A proline embedded in a helical stretch was the most distinctive residue of the site on this target, a DNA-binding MarR family transcriptional regulator from Rhodobacterales. The starting design was a minibinder of 76 residues. All structures and binding effects described here were computed, and none came from measurement.

Target sequence: MPQTPEPFDLSSYIPYRLAVAAERTSAALARRYREEFGISVAEWRVLVHVSDAGAVSIRDIHQRVHLEKSKVSRAASRLEEAGYLIKEVNGQDRRLLALRLTDKGQDLMAQLLPIAQAFQTQLKQLLDSQLEAFDSALQVLMEDDL

Starting binder sequence: GRLSQKEVAHELLAASGDYLAKGMSPKDALDSAMRELIAATDNEETKLSVELTAEYLSKHFSEDALIRRFEAARNQ

A model of the two together, with the target as the first chain:
Amino acid sequence: MPQTPEPFDLSSYIPYRLAVAAERTSAALARRYREEFGISVAEWRVLVHVSDAGAVSIRDIHQRVHLEKSKVSRAASRLEEAGYLIKEVNGQDRRLLALRLTDKGQDLMAQLLPIAQAFQTQLKQLLDSQLEAFDSALQVLMEDDL
Amino acid sequence: GRLSQKEVAHELLAASGDYLAKGMSPKDALDSAMRELIAATDNEETKLSVELTAEYLSKHFSEDALIRRFEAARNQ
């Protein structure tokens, strides 16, 4: 009997499923801090990386936050305008800018990070016995030279 | 029941201020406030939020920064 080619099935296509899962989990987290604090996803990612690093150049942030350069720059400017960040000139090269949290930004992070950490706990509970296998699968995809 | 994250942060800072006023160090005051709030609720999400907020404050704020915030929250 002749074999018919298997039709392409988007709903089982791994890259598509990963994109959907990432969008769903990101949106769920974003709803929690957007509703209470008015913080966008881009602003959240900038705040987390600046908070973690202590002081971070705008150039280095682009490599870490996985967002388009213009989105990172606009989010940083909005956060500075709101008083959460300041841009500091590098002492050796005044063309280089670093971002640092203000006291107001640290107060905001003291509220935002617990929301993210609680969400992580919720995701781990949801995955339950599948958590280790899921983490291993993610590691393969993130580290392989695809 | 459930407290919003803003309510958790406020209640934690205000209760810490009360313990600070009794002569505790800032970090001991924060720990005591955390335990008080956890004991005062049956809501597991609120307990977790209190714990995580206290942990962040303890790790990322100096004692002077904590004192300023405890006193500010207490005066509301």

The proline, target Pro114, lay among the small or aliphatic residues Ala110, Leu113, Ile115 and Ala118, which faced binder helix 3. Binder helix 1 met target Glu36, Phe37 and Gln111, and helix 4 reached target Asp107. Every swap was made in the binder, and each mutant was compared with the baseline, the best design up to that point.

## Mutant 1: Gln5 to Asp

Swapping Gln5 to Asp in helix 1 made predicted affinity fall sharply. The glutamine had rested against target Phe37, Gln111 and Ile115, with a backbone hydrogen bond to Glu36. The mutant could not be placed reliably, but a shorter, charged side chain probably suited neither the hydrophobic neighbors nor the nearby acid.

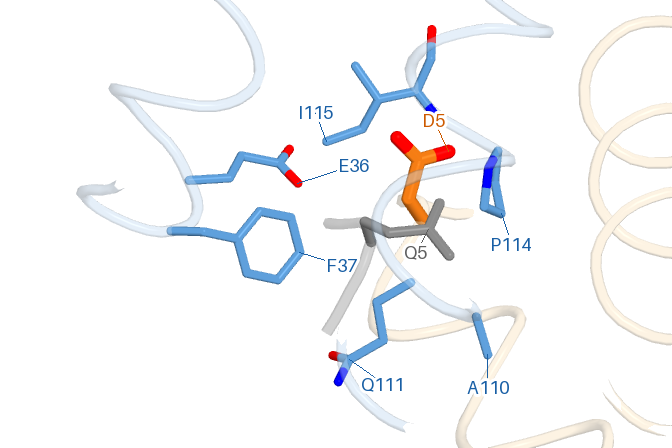
Gln5 to Asp near target Glu36, Phe37, Gln111 and Ile115, with the old side chain gray, the new one orange and target residues blue. Throughout, dashed lines are the polar contacts of just the one model drawn; some don't hold up in repeat predictions, and the text doesn't count them.

## Mutant 2: Ser4 to Asp

Ser4 to Asp, in the loop before helix 1, gave a poorer predicted binder. The serine had formed a hydrogen bond with target Glu36. No dependable binding geometry emerged, although replacing a hydrogen-bond donor with a carboxylate would be expected to repel that glutamate.

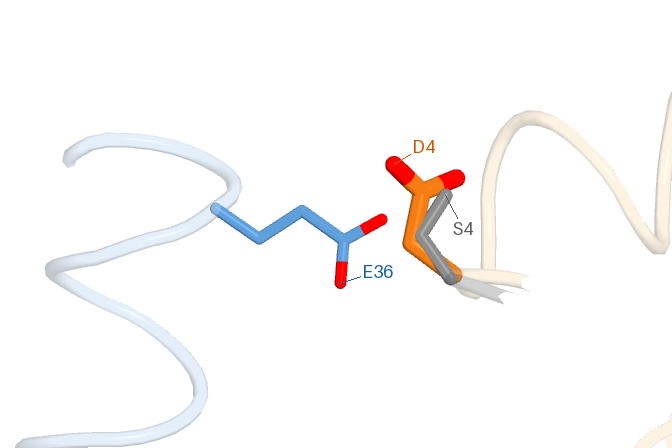
Ser4 to Asp beside target Glu36.

## Mutant 3: Leu48 to Ile and Tyr56 to His

With Leu48 to Ile and Tyr56 to His, both in helix 3, the modelled interaction became much weaker. Leu48 had covered target Ala118 and Thr121, and Tyr56 had lain against Met109, Ala110 and Leu113. The mutant's placement was uncertain. Either the branching of isoleucine close to the backbone or the smaller, more polar histidine ring could have spoiled the fit.

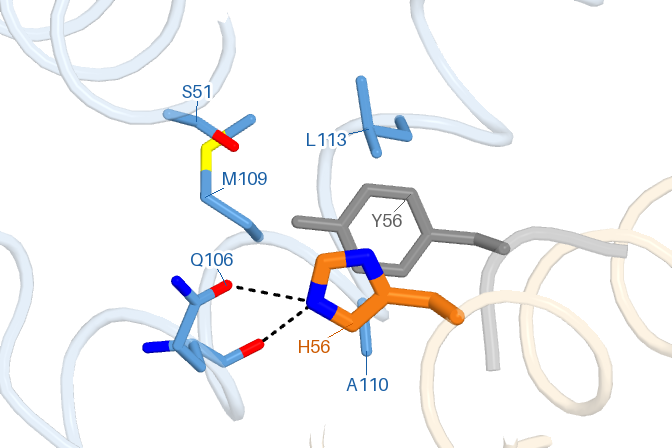
Tyr56 to His with target Gln106, Met109, Ala110 and Leu113.

## Mutant 4: Leu57 to Ala and Arg69 to Lys

Leu57 to Ala in helix 3, together with Arg69 to Lys in helix 4, was disfavored by the calculation. The leucine had only grazed target Ala110, whereas the arginine had formed a salt bridge with Asp107. Lysine kept the charge but lacked arginine's reach and paired hydrogen-bond donors. With two swaps and no reliable model of the complex, the cause remained open.

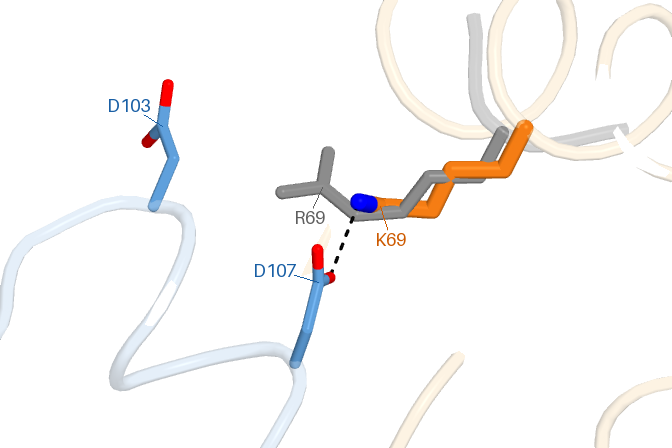
Arg69 to Lys near target Asp103 and Asp107.

## Mutant 5: Gln5 to His and Lys6 to His

Gln5 to His and Lys6 to His, in helix 1, lowered predicted affinity greatly. Both original residues had touched target Phe37 and hydrogen-bonded with Glu36 through backbone atoms. The mutant had no well-defined position on the target. Two rigid rings may have fitted less well than flexible chains, and the positive charge near Glu36 was probably lost too.

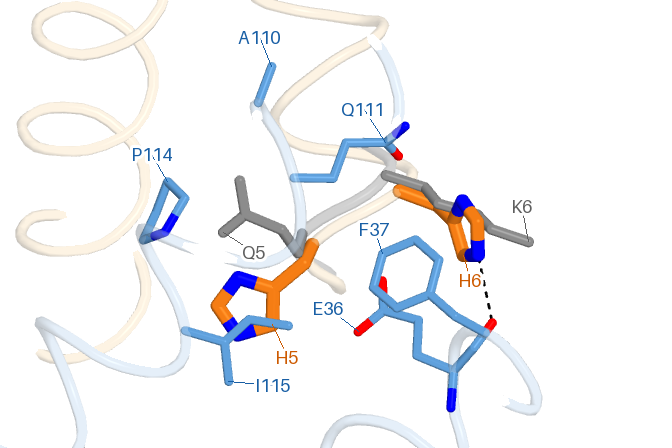
Gln5 to His and Lys6 to His near target Glu36, Phe37, Gln111 and Ile115.

## Mutant 6: Leu52 to Phe and Phe61 to Tyr

Leu52 to Phe in helix 3, with Phe61 to Tyr in the following loop, made the modelled interaction stronger. Phe52 presented a broader surface to the leucine's former partners, target Pro114, Gln117 and Ala118. Tyr61 kept the ring contacts with target Gln106 and Ala110 and added hydrogen bonds to Asp107 and to the backbone of Gln106 and Asp107. Either swap could have supplied the gain, and both were carried into the new baseline.

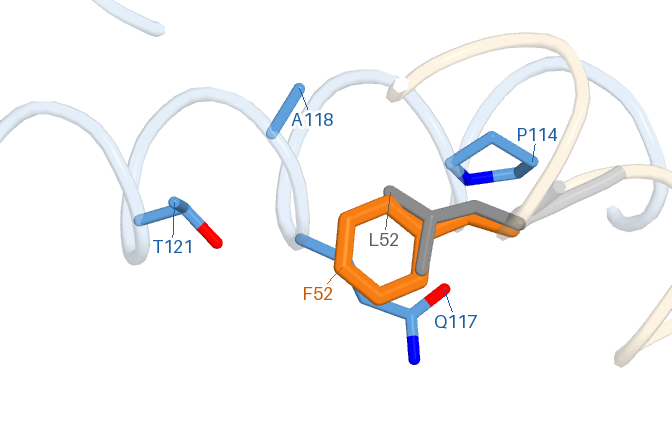
Leu52 to Phe with target Pro114, Gln117, Ala118 and Thr121.

## Mutant 7: Leu48 to Arg and Arg69 to Lys

Leu48 to Arg combined with Arg69 to Lys produced a far poorer predicted binder. A charged residue replaced the leucine over target Ala118 and Thr121, while the partner of Asp107 was shortened. The complex could not be modelled with confidence, and neither swap was tested alone.

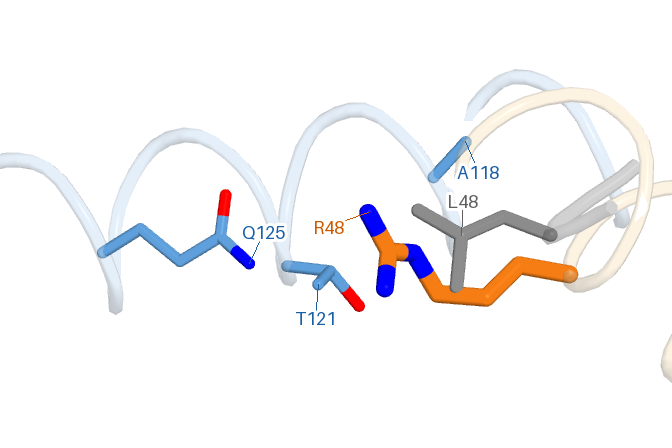
Leu48 to Arg near target Ala118, Thr121 and Gln125.

## Mutant 8: Glu55 to Gln

Glu55 to Gln, in helix 3, left predicted affinity essentially unchanged. Both side chains merely brushed target Gln117, suggesting that the charge at this peripheral position mattered little. The baseline kept Glu55.

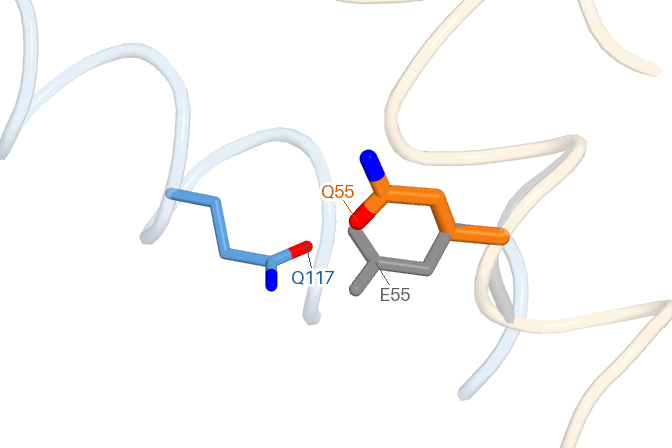
Glu55 to Gln beside target Gln117.

## Mutant 9: Leu57 to Tyr

Predicted affinity rose with Leu57 to Tyr. The leucine's marginal contact with target Ala110 became close packing, plausibly because the longer aromatic side chain reached across the space above the small alanine. Tyr57 joined the baseline.

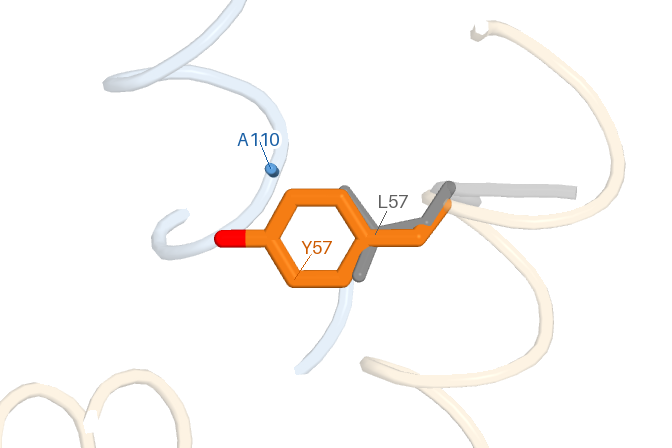
Leu57 to Tyr beside target Ala110.

## Mutant 10: Tyr57 to Phe

Tyr57 to Phe made the modelled interaction weaker. Both rings lay against target Ala110, and the tyrosine had shown no hydrogen bond to the target, so the contacts did not explain the value of its hydroxyl. Tyr57 was retained.

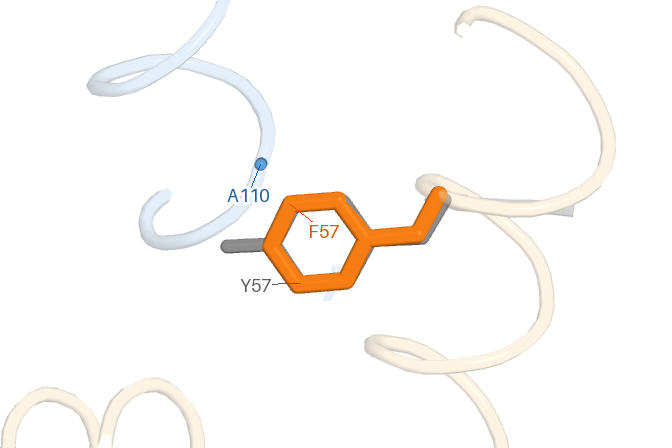
Tyr57 to Phe beside target Ala110.

## Mutant 11: Ala9 to Arg and Phe52 to Ser

Ala9 to Arg in helix 1, paired with Phe52 to Ser, was strongly disfavored by the calculation. Arg9 touched target Gln111, as the alanine had. Ser52 still reached target Pro114 and Gln117 but lost Ala118, and binder Tyr56 lost a contact with target Gln106. Removing the ring probably left a gap in the interface, although the bulky arginine may also have contributed.

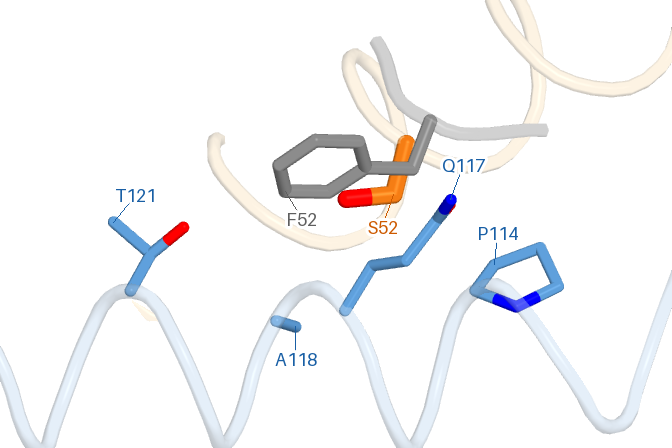
Phe52 to Ser with target Pro114, Gln117, Ala118 and Thr121.

## Mutant 12: Arg69 to Met

Arg69 to Met caused a steep fall in predicted affinity. Methionine, though long, could not form the salt bridge with target Asp107, and no trustworthy bound arrangement was found. This single swap implicated the arginine itself, most likely through its charged head group.

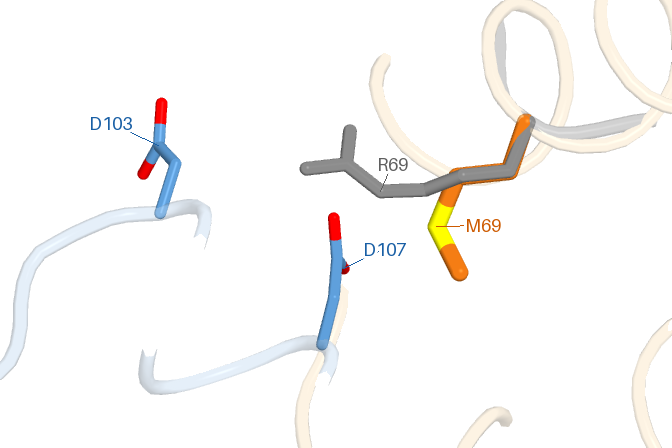
Arg69 to Met near target Asp103 and Asp107, with the mutant laid onto the earlier design's pose.

## Mutant 13: Glu45 to Leu

Glu45 to Leu, in helix 3, yielded a poorer predicted binder. The glutamate had made only glancing contact with target Arg32 and Gln122, and the leucine settled against Gln122 alone. That added packing may not have repaid the loss of a negative charge near the arginine.

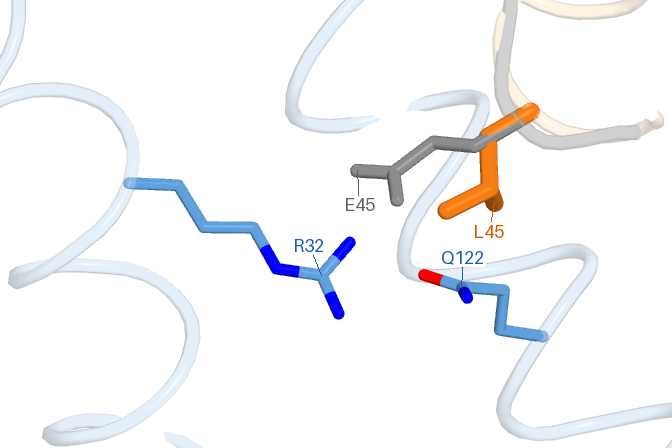
Glu45 to Leu with target Arg32 and Gln122.

## Mutant 14: Ser49 to Leu

Ser49 to Leu, in helix 3, yielded a better predicted binder. The serine had scarcely reached target Pro114, whereas the leucine nestled against Pro114, Ile115 and Ala118. An aliphatic side chain apparently filled a hydrophobic space that the small polar one had left open. Leu49 entered the baseline, in which binder Glu45 now formed a salt bridge with target Arg32.

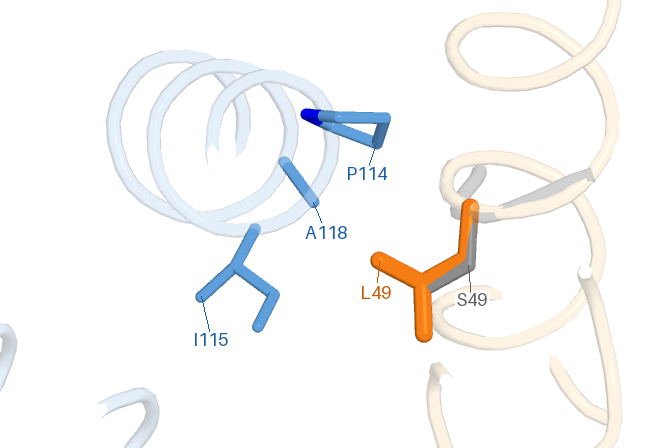
Ser49 to Leu with target Pro114, Ile115 and Ala118.

## Mutant 15: Glu45 to Asp and Tyr57 to Gly

Glu45 to Asp with Tyr57 to Gly greatly weakened the modelled interaction. The shorter Asp45 gave up the salt bridge with target Arg32 for a hydrogen bond to Gln122, and Gly57 no longer covered Ala110. Binder Gln5 gained a hydrogen bond to target Gln111, but binder Ala9, Leu49 and Tyr56 lost contact with target Gln111, Pro114 and Gln106, respectively. Either swap could have caused this wider loosening, and glycine also tends to destabilize helices.

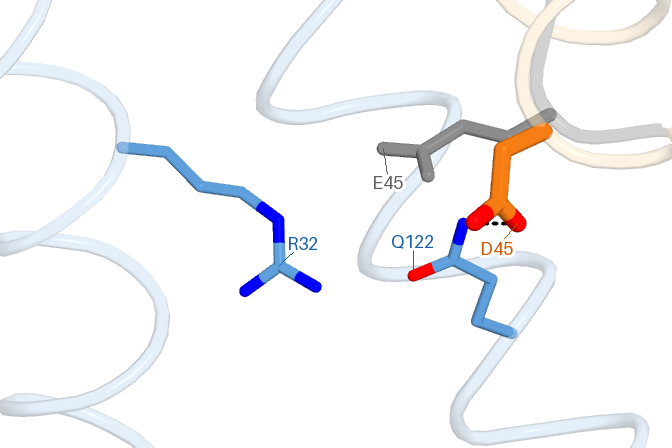
Glu45 to Asp with target Arg32 and Gln122.

## Mutant 16: His60 to Asn

After His60 to Asn, late in helix 3, predicted affinity fell sharply. The histidine had shared a backbone hydrogen bond with target Gln106. The asparagine made no lasting contact, and the binder adopted a different pose. Loss of that bond alone did not readily explain so large an effect.

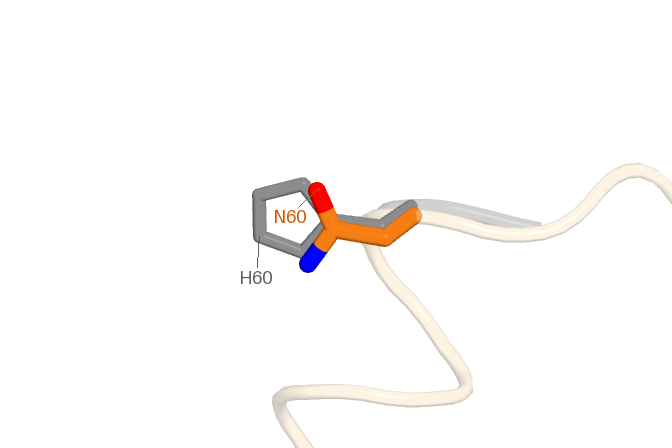
His60 to Asn, with the old binder laid onto the new pose and no target residue close enough to be drawn.

## Mutant 17: Arg69 to Gln

Arg69 to Gln was heavily disfavored by the calculation. The salt bridge with target Asp107 disappeared, and the glutamine only skimmed target Pro5. The binder shifted, separating its Ala9 from target Gln111 and its Leu49 from Pro114. Since neither methionine nor a neutral polar residue could substitute, the charged pair appeared to help hold the binder in register.

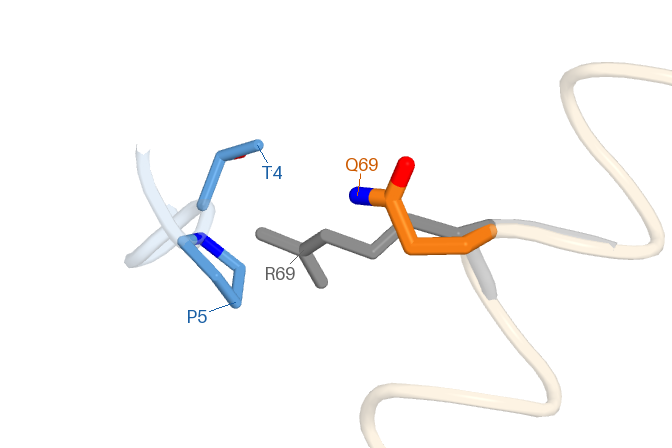
Arg69 to Gln near target Thr4 and Pro5, with the old binder laid onto the new pose.

## Mutant 18: Ala21 to Glu

Ala21 to Glu, in helix 1, made no appreciable difference to the modelled interaction. Neither residue maintained contact with the target, which probably explained why the added charge was tolerated. The baseline kept Ala21.

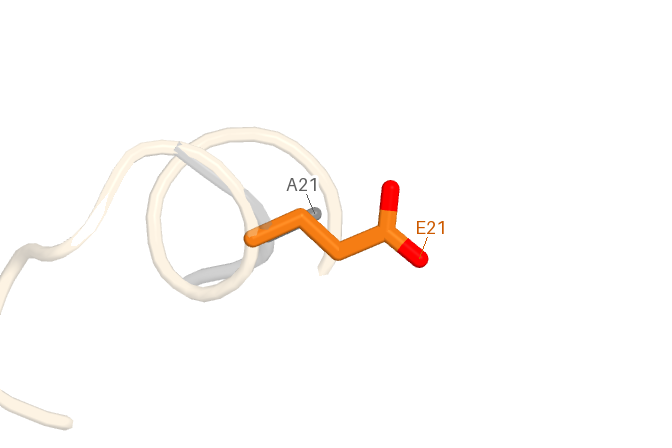
Ala21 to Glu, with no target residue close enough to be drawn.

## Mutant 19: Gln5 to Glu

Gln5 to Glu gave a much poorer predicted binder. The glutamate kept the backbone hydrogen bond to target Glu36 and the packing with Phe37, Gln111 and Ile115, although binder Tyr56 lost contact with target Gln106. With shape nearly conserved, the likely cost was a negative charge beside Glu36 and hydrophobic residues, consistent with the aspartate result.

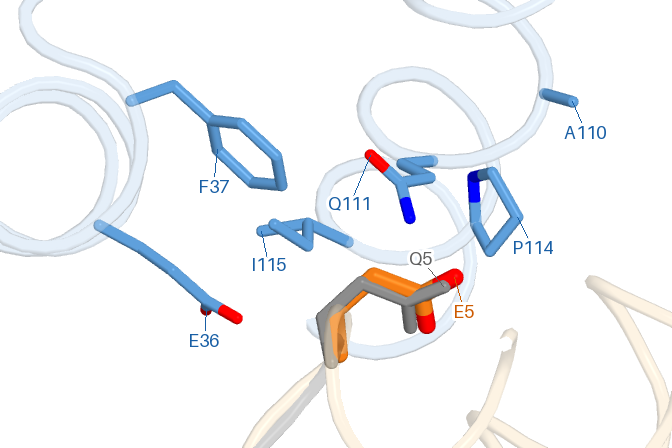
Gln5 to Glu near target Glu36, Phe37, Gln111 and Ile115.

## The resulting design

Mutant 14 was the best design overall and a far better predicted binder than the start, with a confidently modelled interface. It carried Ser49 to Leu, Leu52 to Phe, Leu57 to Tyr and Phe61 to Tyr.

Final binder sequence: GRLSQKEVAHELLAASGDYLAKGMSPKDALDSAMRELIAATDNEETKLLVEFTAEYYSKHYSEDALIRRFEAARNQ

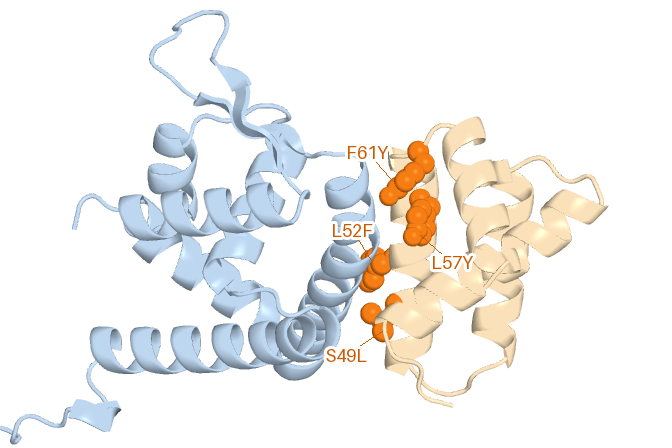
The whole final complex, with the target pale blue, the binder pale orange and side chains that differ from the start as orange spheres.

## What the predictions favored

The predictions favored large hydrophobic and aromatic side chains along binder helix 3. Leu48, Leu49 and Phe52 covered the target surface from Pro114 to Thr121, supported by Thr53 against Pro114, while Tyr56 and Tyr57 covered the region around Ala110. Leucine at 49 and tyrosine at 57 each helped alone. Phe52 and the hydrogen-bonding Tyr61 were favored as a pair.

Around this core, the calculation preferred specific polar partners: binder Arg69 for target Asp107, Glu45 for Arg32, and His60 for Gln106. Binder Ser4, Gln5 and Lys6 engaged the region around target Glu36, with neutral glutamine preferred at position 5.

The predictions argued against acids at binder positions 4 and 5, neutral replacements for Arg69, leucine at 45, phenylalanine at 57 and asparagine at 60. Shrinking the rings at 52, 56 or 57, or replacing Leu48, was also disfavored, though only in combination with other swaps. The changes of charge tested at the peripheral positions 21 and 55 had little predicted effect.